The starting design is an 84-residue minibinder that lays its third and fourth helices against the strands and neighboring loops of its target, a bacterial HigB family toxin from a type II toxin-antitoxin system.

Target sequence: MNIAGKNLLDEFKKKHADASKWIDNWVADVEGSTWKTPQDIKDKYRSVDFLSNNKVIFDVKGNRYRLEVVVAYNTGSVLVKRIGTHAEYDKWEN

Starting binder sequence: QFLGMDFDAYDNPDEVRDDPEAKRAFLAAIKYAMSHMEKGSGDYIIADYLYDQMLDPDAVITNEELNIIKFFAKLGQRNALADQ

Predicted starting complex, target first:
Amino acid sequence: MNIAGKNLLDEFKKKHADASKWIDNWVADVEGSTWKTPQDIKDKYRSVDFLSNNKVIFDVKGNRYRLEVVVAYNTGSVLVKRIGTHAEYDKWEN
Amino acid sequence: QFLGMDFDAYDNPDEVRDDPEAKRAFLAAIKYAMSHMEKGSGDYIIADYLYDQMLDPDAVITNEELNIIKFFAKLGQRNALADQ
């Protein structure tokens, strides 16, 4: 998958150094993956939340942070939409 | 018109930004690709996001994002040629 919006991840790592290794591993994993269906994501990330087939919330560092992405299954792209603390996530509009 | 454009000729975002005819061709081709996409799909949403980034003079476009932009522009070109 190709990733758009990585600047949000870079900014977040500056503020939250404890997330940096998880984010780097997630980026490498996504770039090495070919997601054709929601099941391909579920096979690897068992605790993810789907807001829809293409809108996905990842748990970062267990319950500390949330990563919202959009997935383009036909074109093989991922857009980083938002990353934040659990408290910020509770305020996100969907 | 974008039908004869070689979108792979552009190696960095500034080459597109500094060429108003290229910028118009990229934008038109991406919109054409979007017209063949389901409006709620991830493909549509990401194409629309990158379209808006190309319009924003203050947006920073990465080389990785340019590659996705090129993919969408070429898709629009293929769709337009097929519709002829």

On binder helix 3, Ile45, Ile46 and Tyr49 cover a hydrophobic patch around target Val70 and Leu79. Helix 4 runs along the target's first few residues and reaches its Thr75. All structures here are modeled, so every effect on binding is a prediction rather than a measurement. Each round changes the template, the best binder so far, and is judged against it; only an improvement is carried forward.

## Round 1

Q: Glu64 forms a salt bridge with target Lys6, and Phe71 rests on target Thr75. With leucine in place of Glu64 and tyrosine in place of Phe71, is the variant better, worse or tied?

A: Far worse, by prediction. No reliable bound arrangement emerges. Losing the salt bridge may matter, but this round cannot separate the changes.

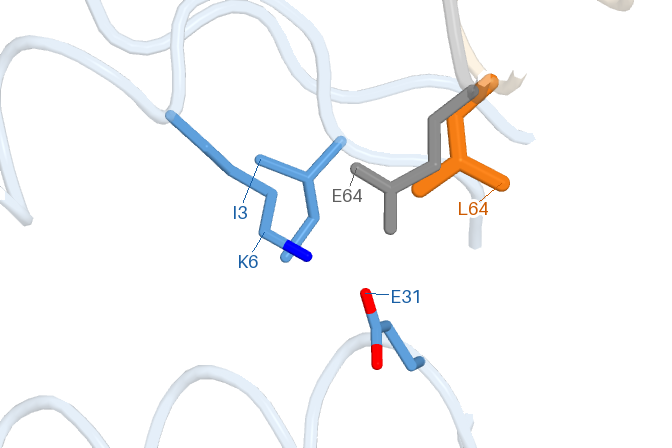
Leucine (orange) in place of Glu64 (gray), with target Ile3, Lys6 and Glu31 (blue). Here and below, any dashes link polar atoms that lie close in one sampled model; the discussion ignores those that don't recur across predictions.

## Round 2

Q: Glu65 touches target Ala4 and hydrogen-bonds to the backbone of target Gly5. Is histidine in place of Glu65 a help, a hindrance or neither?

A: A predicted hindrance. Histidine only grazes both residues, and the missing hydrogen bond probably accounts for the cost.

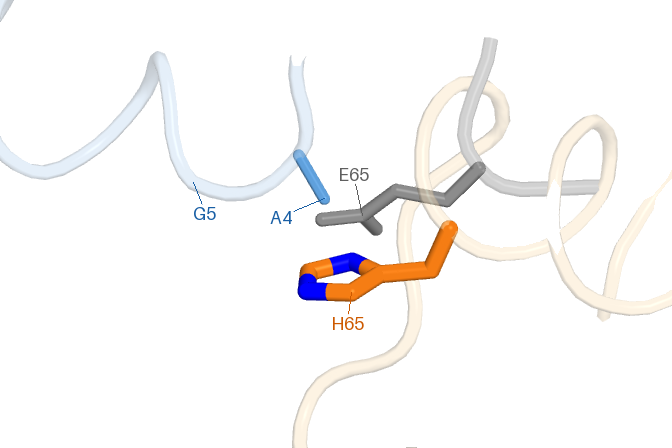
Histidine in place of Glu65, with target Ala4 and Gly5.

## Round 3

Q: Ile68 sits against target Asn2 and Ala4. With phenylalanine in place of Ile68, does binding go down?

A: Yes, predicted binding drops sharply. The ring keeps both contacts and adds target Ile3 and Ser77, so the contacts alone do not explain it. It may be too bulky for the helix to settle.

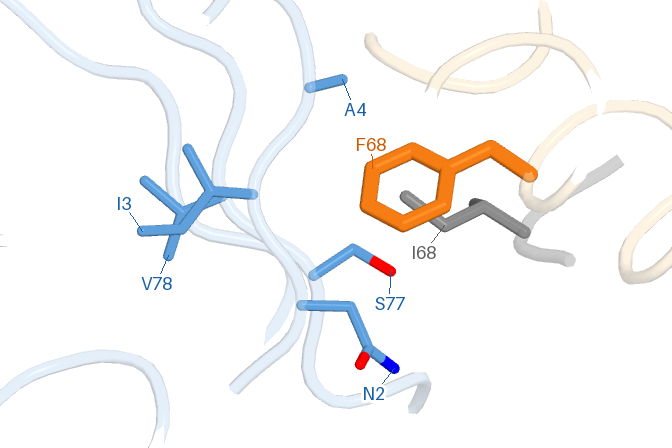
Phenylalanine in place of Ile68, with target Asn2, Ile3, Ala4 and Ser77.

## Round 4

Q: Gly42, on helix 3, only brushes target Asn54, Val70, Val71 and Ala72. Is isoleucine in place of Gly42 affinity-enhancing, affinity-reducing or neutral?

A: Strongly affinity-reducing, as modeled. The binder finds no convincing placement, perhaps because a side chain branched so near the backbone crowds this spot.

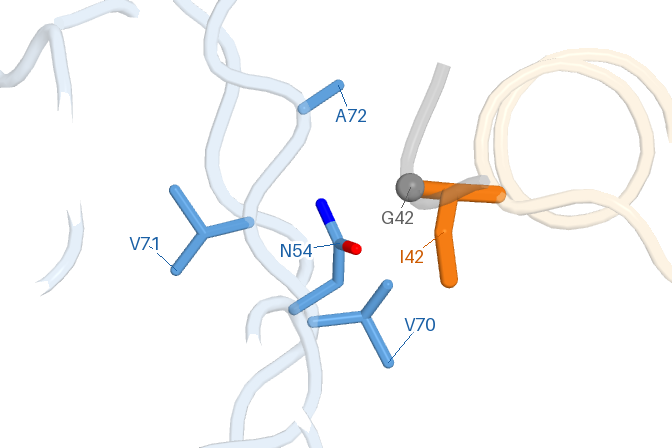
Isoleucine in place of Gly42, with target Asn54, Val70, Val71 and Ala72.

## Round 5

Q: At the same lightly touching position, how would you tag tyrosine in place of Gly42: better, worse or tie?

A: Far worse, by prediction. Tyrosine hydrogen-bonds to target Ser52 and meets target Asn54, Lys55, Val70 and Ala72. However, binder Gly40 and Asp43 lose their hydrogen bonds to target Asn54 and Asn74, respectively, suggesting that the ring displaces its neighbors.

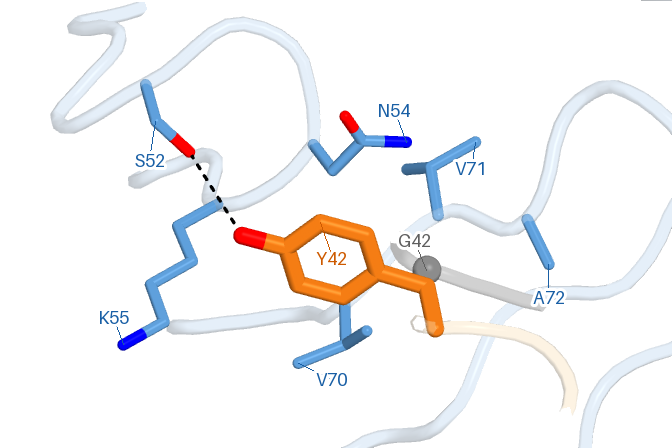
Tyrosine in place of Gly42, with target Ser52, Asn54, Lys55 and Val70.

## Round 6

Q: What is your verdict on asparagine in place of Gly42, again beside target Asn54 and Val71: help, hindrance or neither?

A: Neither, really; predicted binding is about the same. Asparagine hydrogen-bonds to the backbones of both residues, while binder Gly40 and Asp43 lose the same bonds as with tyrosine. With this smaller side chain, gains and losses may cancel. The template keeps glycine.

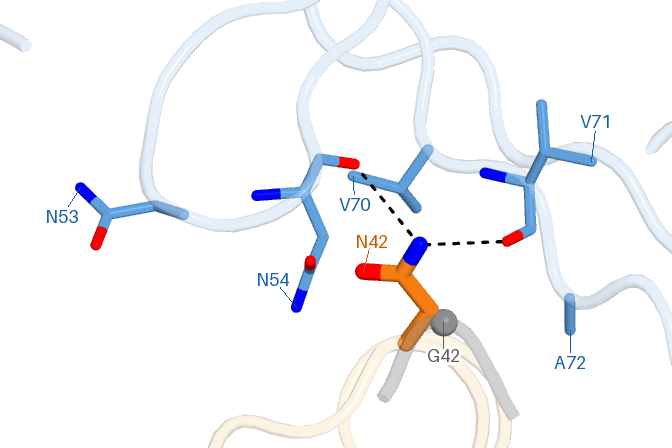
Asparagine in place of Gly42, with target Asn54, Val70, Val71 and Ala72.

## Round 7

Q: Asp43 hydrogen-bonds to target Asn74 and Thr75, and Glu65 to target Gly5. With tyrosine in place of Asp43 and threonine in place of Glu65, does binding go down?

A: Yes, computed binding falls steeply, and no dependable complex forms. Both helices give up a hydrogen-bonding carboxylate, so either change could be responsible.

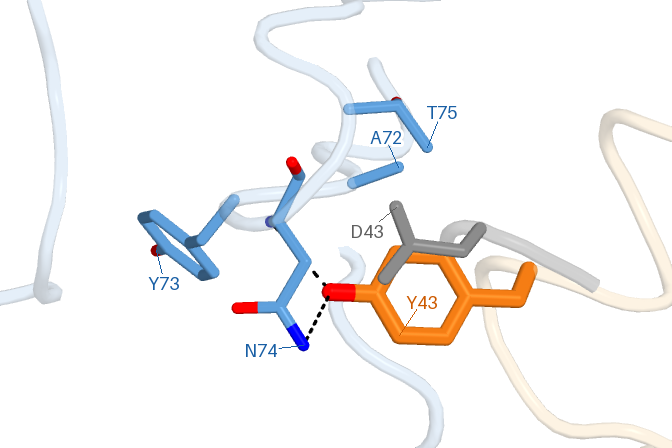
Tyrosine in place of Asp43, with target Ala72, Asn74 and Thr75.

## Round 8

Q: Phe71, on helix 4, leans on target Thr75. Is tyrosine in place of Phe71, alone, affinity-enhancing, affinity-reducing or neutral?

A: Affinity-enhancing, as modeled, and Tyr71 joins the template. The ring still meets target Thr75, and its hydroxyl may suit that polar loop. Binder Glu64 gains contact with target Asn2 and Glu31, while binder Asp43 lets go of target Ala72 and Asn74. The result points to Leu64 as the likely problem in round 1.

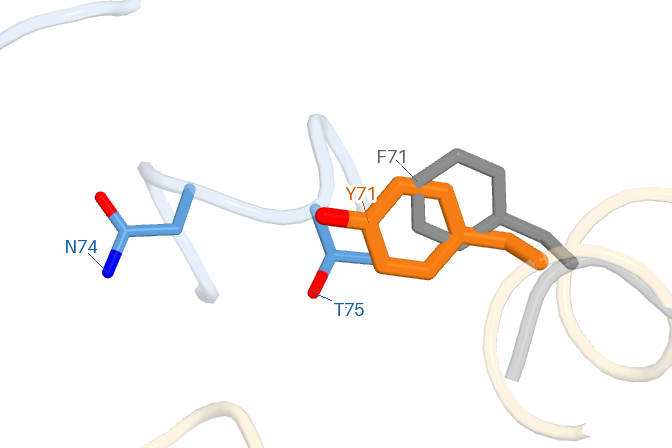
Tyrosine in place of Phe71, with target Asn74 and Thr75.

## Round 9

Q: Loop residue Gly40 now has no lasting target contact, while Glu64 bonds to target Lys6 and the backbone of target Ile3. Tag aspartate in place of Gly40 plus asparagine in place of Glu64: better, worse or tie?

A: Worse, by prediction. Asp40 makes a backbone hydrogen bond to target Asn54, but the shorter, uncharged Asn64 hardly reaches the target. That loss plausibly dominates, though neither change is tested alone.

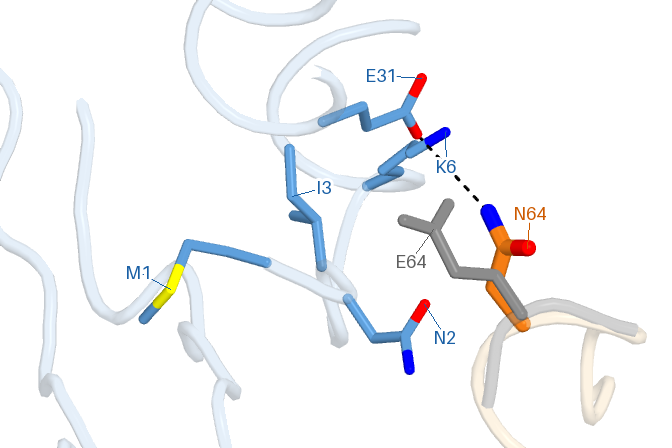
Asparagine in place of Glu64, with target Ile3, Lys6 and Glu31.

## Round 10

Q: Asp43 hydrogen-bonds to target Thr75, and Glu64 pairs with target Lys6. Is histidine in place of Asp43, with leucine in place of Glu64, a help, a hindrance or neither?

A: A large predicted hindrance. The binder's position becomes uncertain, probably because two polar anchors disappear together.

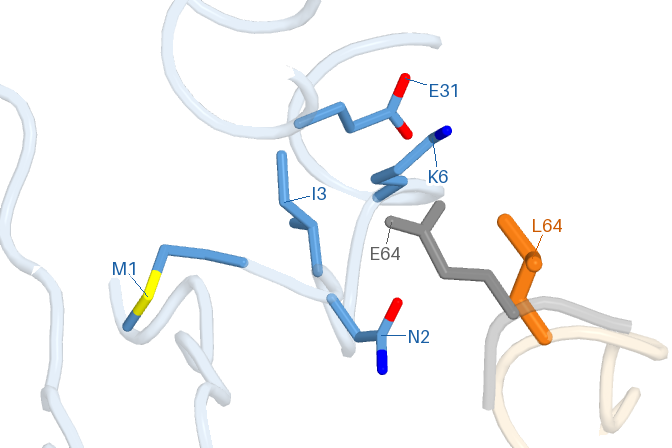
Leucine in place of Glu64, with target Asn2, Ile3, Lys6 and Glu31.

## Round 11

Q: Glu65 still holds target Ala4 and Gly5. If you put valine in place of Glu65, which way does binding go?

A: It is expected to drop. Valine keeps the Ala4 contact, but its side chain cannot hydrogen-bond to Gly5. Binder Glu64 also loses target Asn2 and Ile3, and binder Asp43's renewed hold on target Ala72 and Asn74 apparently does not compensate.

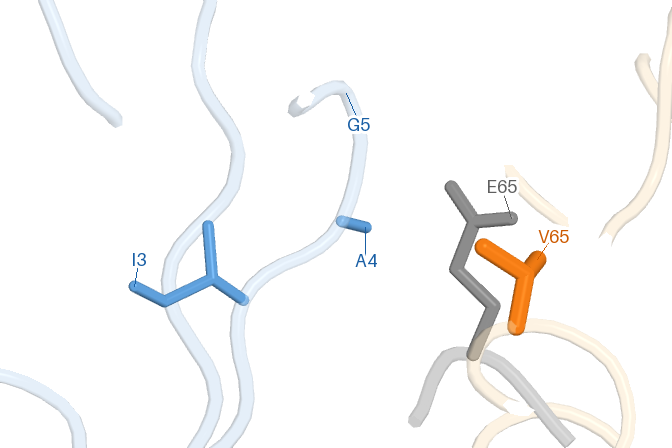
Valine in place of Glu65, with target Ile3, Ala4 and Gly5.

## Round 12

Q: Glu64 bonds to target Lys6 and Ile3 but lies near the like-charged target Glu31. Is arginine in place of Glu64 affinity-enhancing, affinity-reducing or neutral?

A: Strongly affinity-reducing, as modeled. Arginine forms a salt bridge with target Glu31 and a hydrogen bond with target Asn2, yet gives up Lys6 and the Ile3 backbone. The original partners seem to matter more.

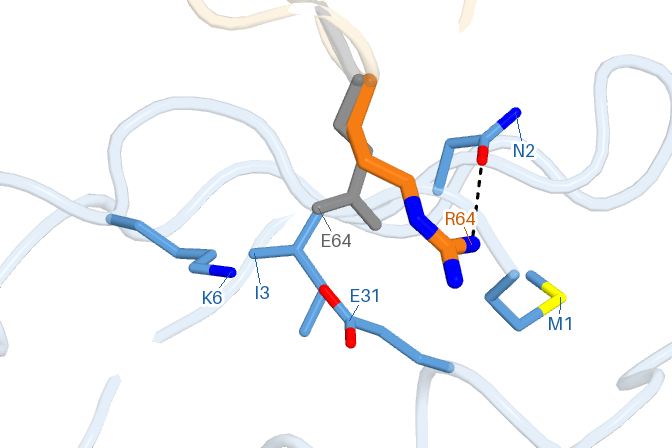
Arginine in place of Glu64, with target Asn2, Lys6 and Glu31.

## Round 13

Q: Met34, on helix 2, makes no consistent target contact, and Glu64 pairs with target Lys6. Is leucine in place of Met34 plus arginine in place of Glu64 better, worse or tied?

A: Worse, by prediction. Arginine again engages target Asn2 and Glu31. The setback is smaller than with arginine alone, but Leu34 has no steady partner on the target, so the contacts leave that unexplained.

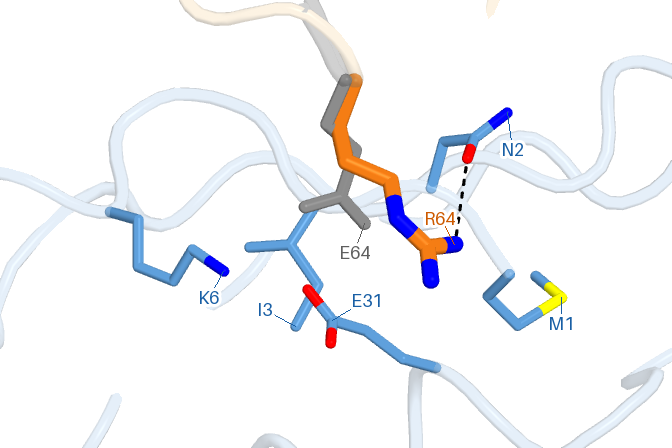
Arginine in place of Glu64, with target Asn2, Ile3, Lys6 and Glu31.

## Round 14

Q: Gly40 has no regular partner, and Gly42 skims target Asn54 and Val70 through Ala72. Is serine in place of Gly40, with proline in place of Gly42, a help, a hindrance or neither?

A: A predicted help, and both changes enter the template. Pro42 nestles against target Asn54 and Ala72, Ser40 makes no lasting contact, and binder Ile46 loses target Val78. The compact proline may fill a shallow gap, although serine could contribute indirectly.

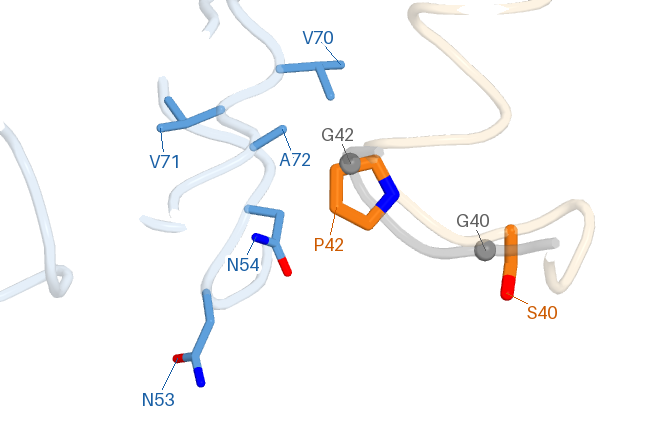
Proline in place of Gly42 and serine in place of Gly40, with target Asn54, Val70 and Ala72.

## Round 15

Q: Glu64 contacts target Asn2, Ile3, Lys6 and Glu31. With tyrosine in place of Glu64, does binding go down?

A: Yes, predicted binding drops a long way. The ring lies against target Asn2 and Glu31, and binder Asn67 gains a hydrogen bond to that Asn2. Neither appears to replace the lost salt bridge and backbone bond.

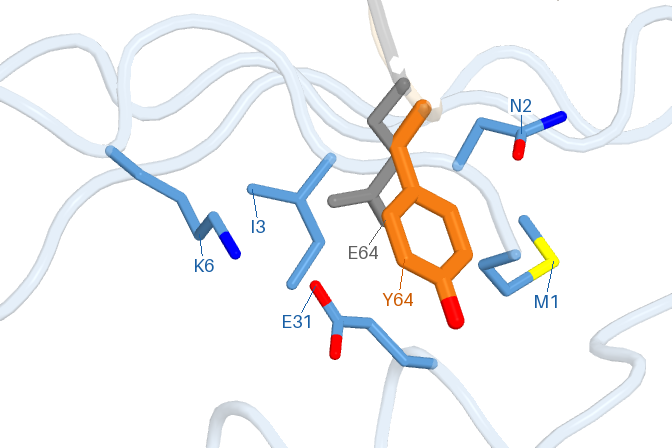
Tyrosine in place of Glu64, with target Asn2, Lys6 and Glu31.

## Round 16

Q: Pro42 rests on target Asn54 and Ala72, and Glu64 bonds to target Ile3 and Lys6. Is glycine in place of Pro42 plus lysine in place of Glu64 affinity-enhancing, affinity-reducing or neutral?

A: Strongly affinity-reducing, as modeled. Both new residues make only glancing contact, although binder Ser40 gains a backbone hydrogen bond to target Asn54. Lost packing and repulsion from target Lys6 may both contribute.

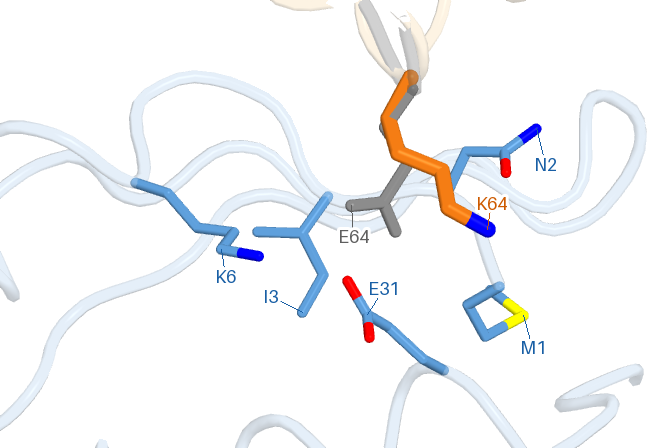
Lysine in place of Glu64, with target Asn2, Ile3, Lys6 and Glu31.

## Round 17

Q: Asp43 bonds to target Thr75, and Ile46 covers target Val70, Ser77 and Leu79. Tag phenylalanine in place of Asp43 plus asparagine in place of Ile46: better, worse or tie?

A: Far worse, by prediction, with no trustworthy placement. One change removes a hydrogen bond and the other puts a polar group on a largely hydrophobic patch; their shares of the damage are unknown.

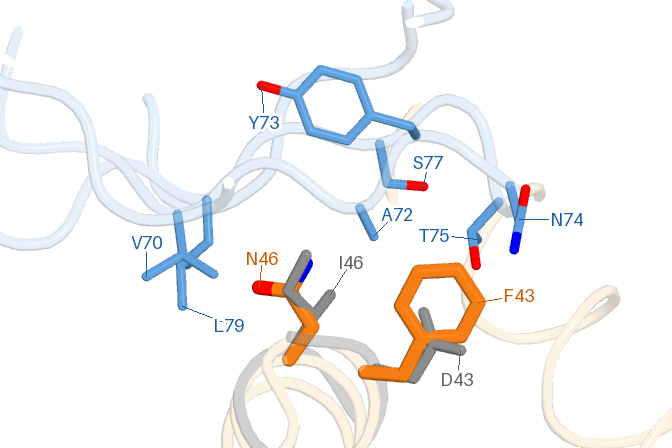
Asparagine in place of Ile46 and phenylalanine in place of Asp43, overlaid on the template's pose, with target Val70, Thr75 and Leu79.

## Round 18

Q: Loop residue Asp11 has no stable target contact, and Pro42 meets target Asn54 and Ala72. Is lysine in place of Asp11, with alanine in place of Pro42, a help, a hindrance or neither?

A: A predicted help, and the template takes both. Ala42 keeps proline's partners and Lys11 finds none, so the contacts do not explain the gain. Alanine may suit the helix, or the shift in overall charge may matter.

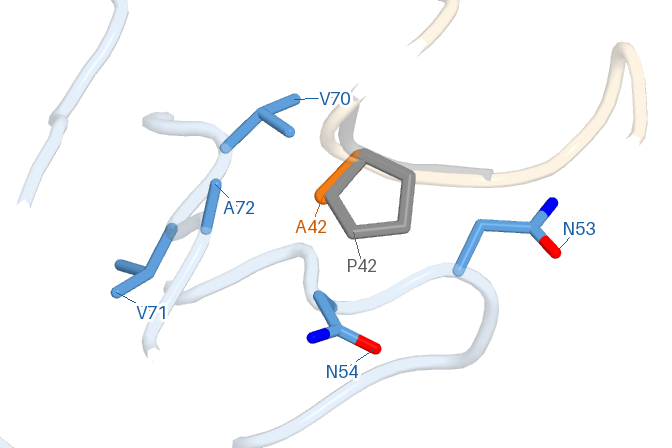
Alanine in place of Pro42, with target Asn54, Val70 and Ala72.

## Round 19

Q: Ile46 lies on target Val70, Ser77 and Leu79, and Glu65 holds target Ala4 and Gly5. With lysine in place of Ile46 and alanine in place of Glu65, which way does binding go?

A: Computed binding falls sharply, leaving no credible bound arrangement. A charge on the hydrophobic patch and a lost hydrogen bond are both plausible causes.

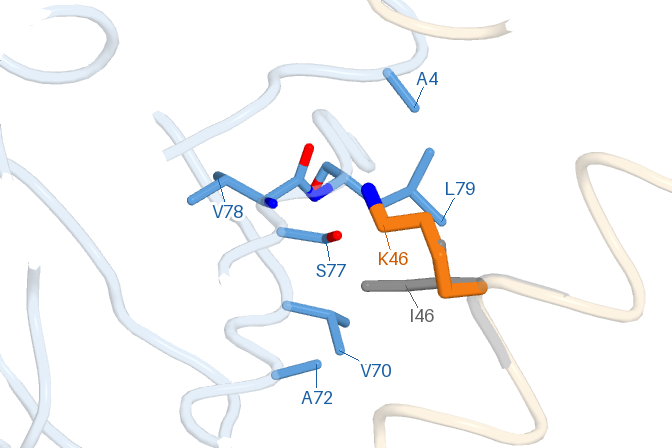
Lysine in place of Ile46, overlaid on the template's pose, with target Val70, Ser77 and Leu79.

## The resulting design

The best design overall comes from round 18. It differs from the start by Lys11, Ser40, Ala42 and Tyr71, has a confidently modeled interface, and is predicted to bind far better.

Final binder sequence: QFLGMDFDAYKNPDEVRDDPEAKRAFLAAIKYAMSHMEKSSADYIIADYLYDQMLDPDAVITNEELNIIKYFAKLGQRNALADQ

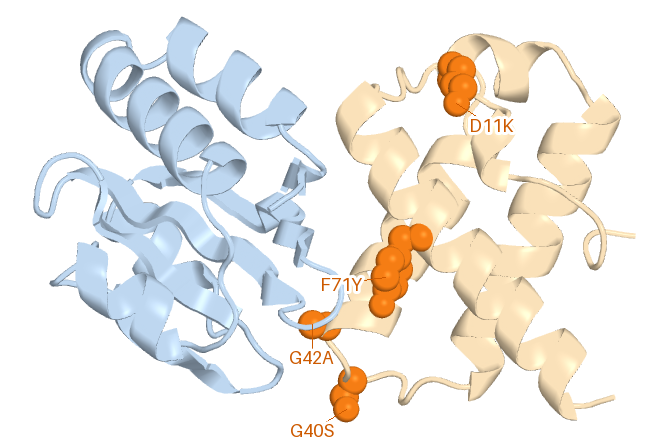
The whole final complex, with the target pale blue, the binder pale orange and side chains that differ from the start as orange spheres.

## What this target wants

On binder helix 3, the predictions favor a compact residue at position 42, alanine or proline, against target Asn54 and Ala72, though each was tested alongside another change. Asparagine is tolerated there, while isoleucine and tyrosine fare badly. Ile45, Ile46 and Tyr49 supply hydrophobic cover for target Val70 and Leu79, and Asp43 hydrogen-bonds to target Thr75. Rings at 43 and polar or charged residues at 46 look unfavorable, on evidence from paired changes only.

On helix 4, the predictions favor glutamate at both 64 and 65, reaching target Lys6 and the backbone of target Ile3 and Gly5. Every variant replacing either one ranks lower, even when it gains a salt bridge to target Glu31. Position 68 does better with isoleucine than phenylalanine, and position 71 with tyrosine, which joins binder Phe72 on target Thr75. Overall, the predictions favor keeping the acidic anchors and avoiding extra bulk at 42 and 68, even where a larger side chain touches more of the target.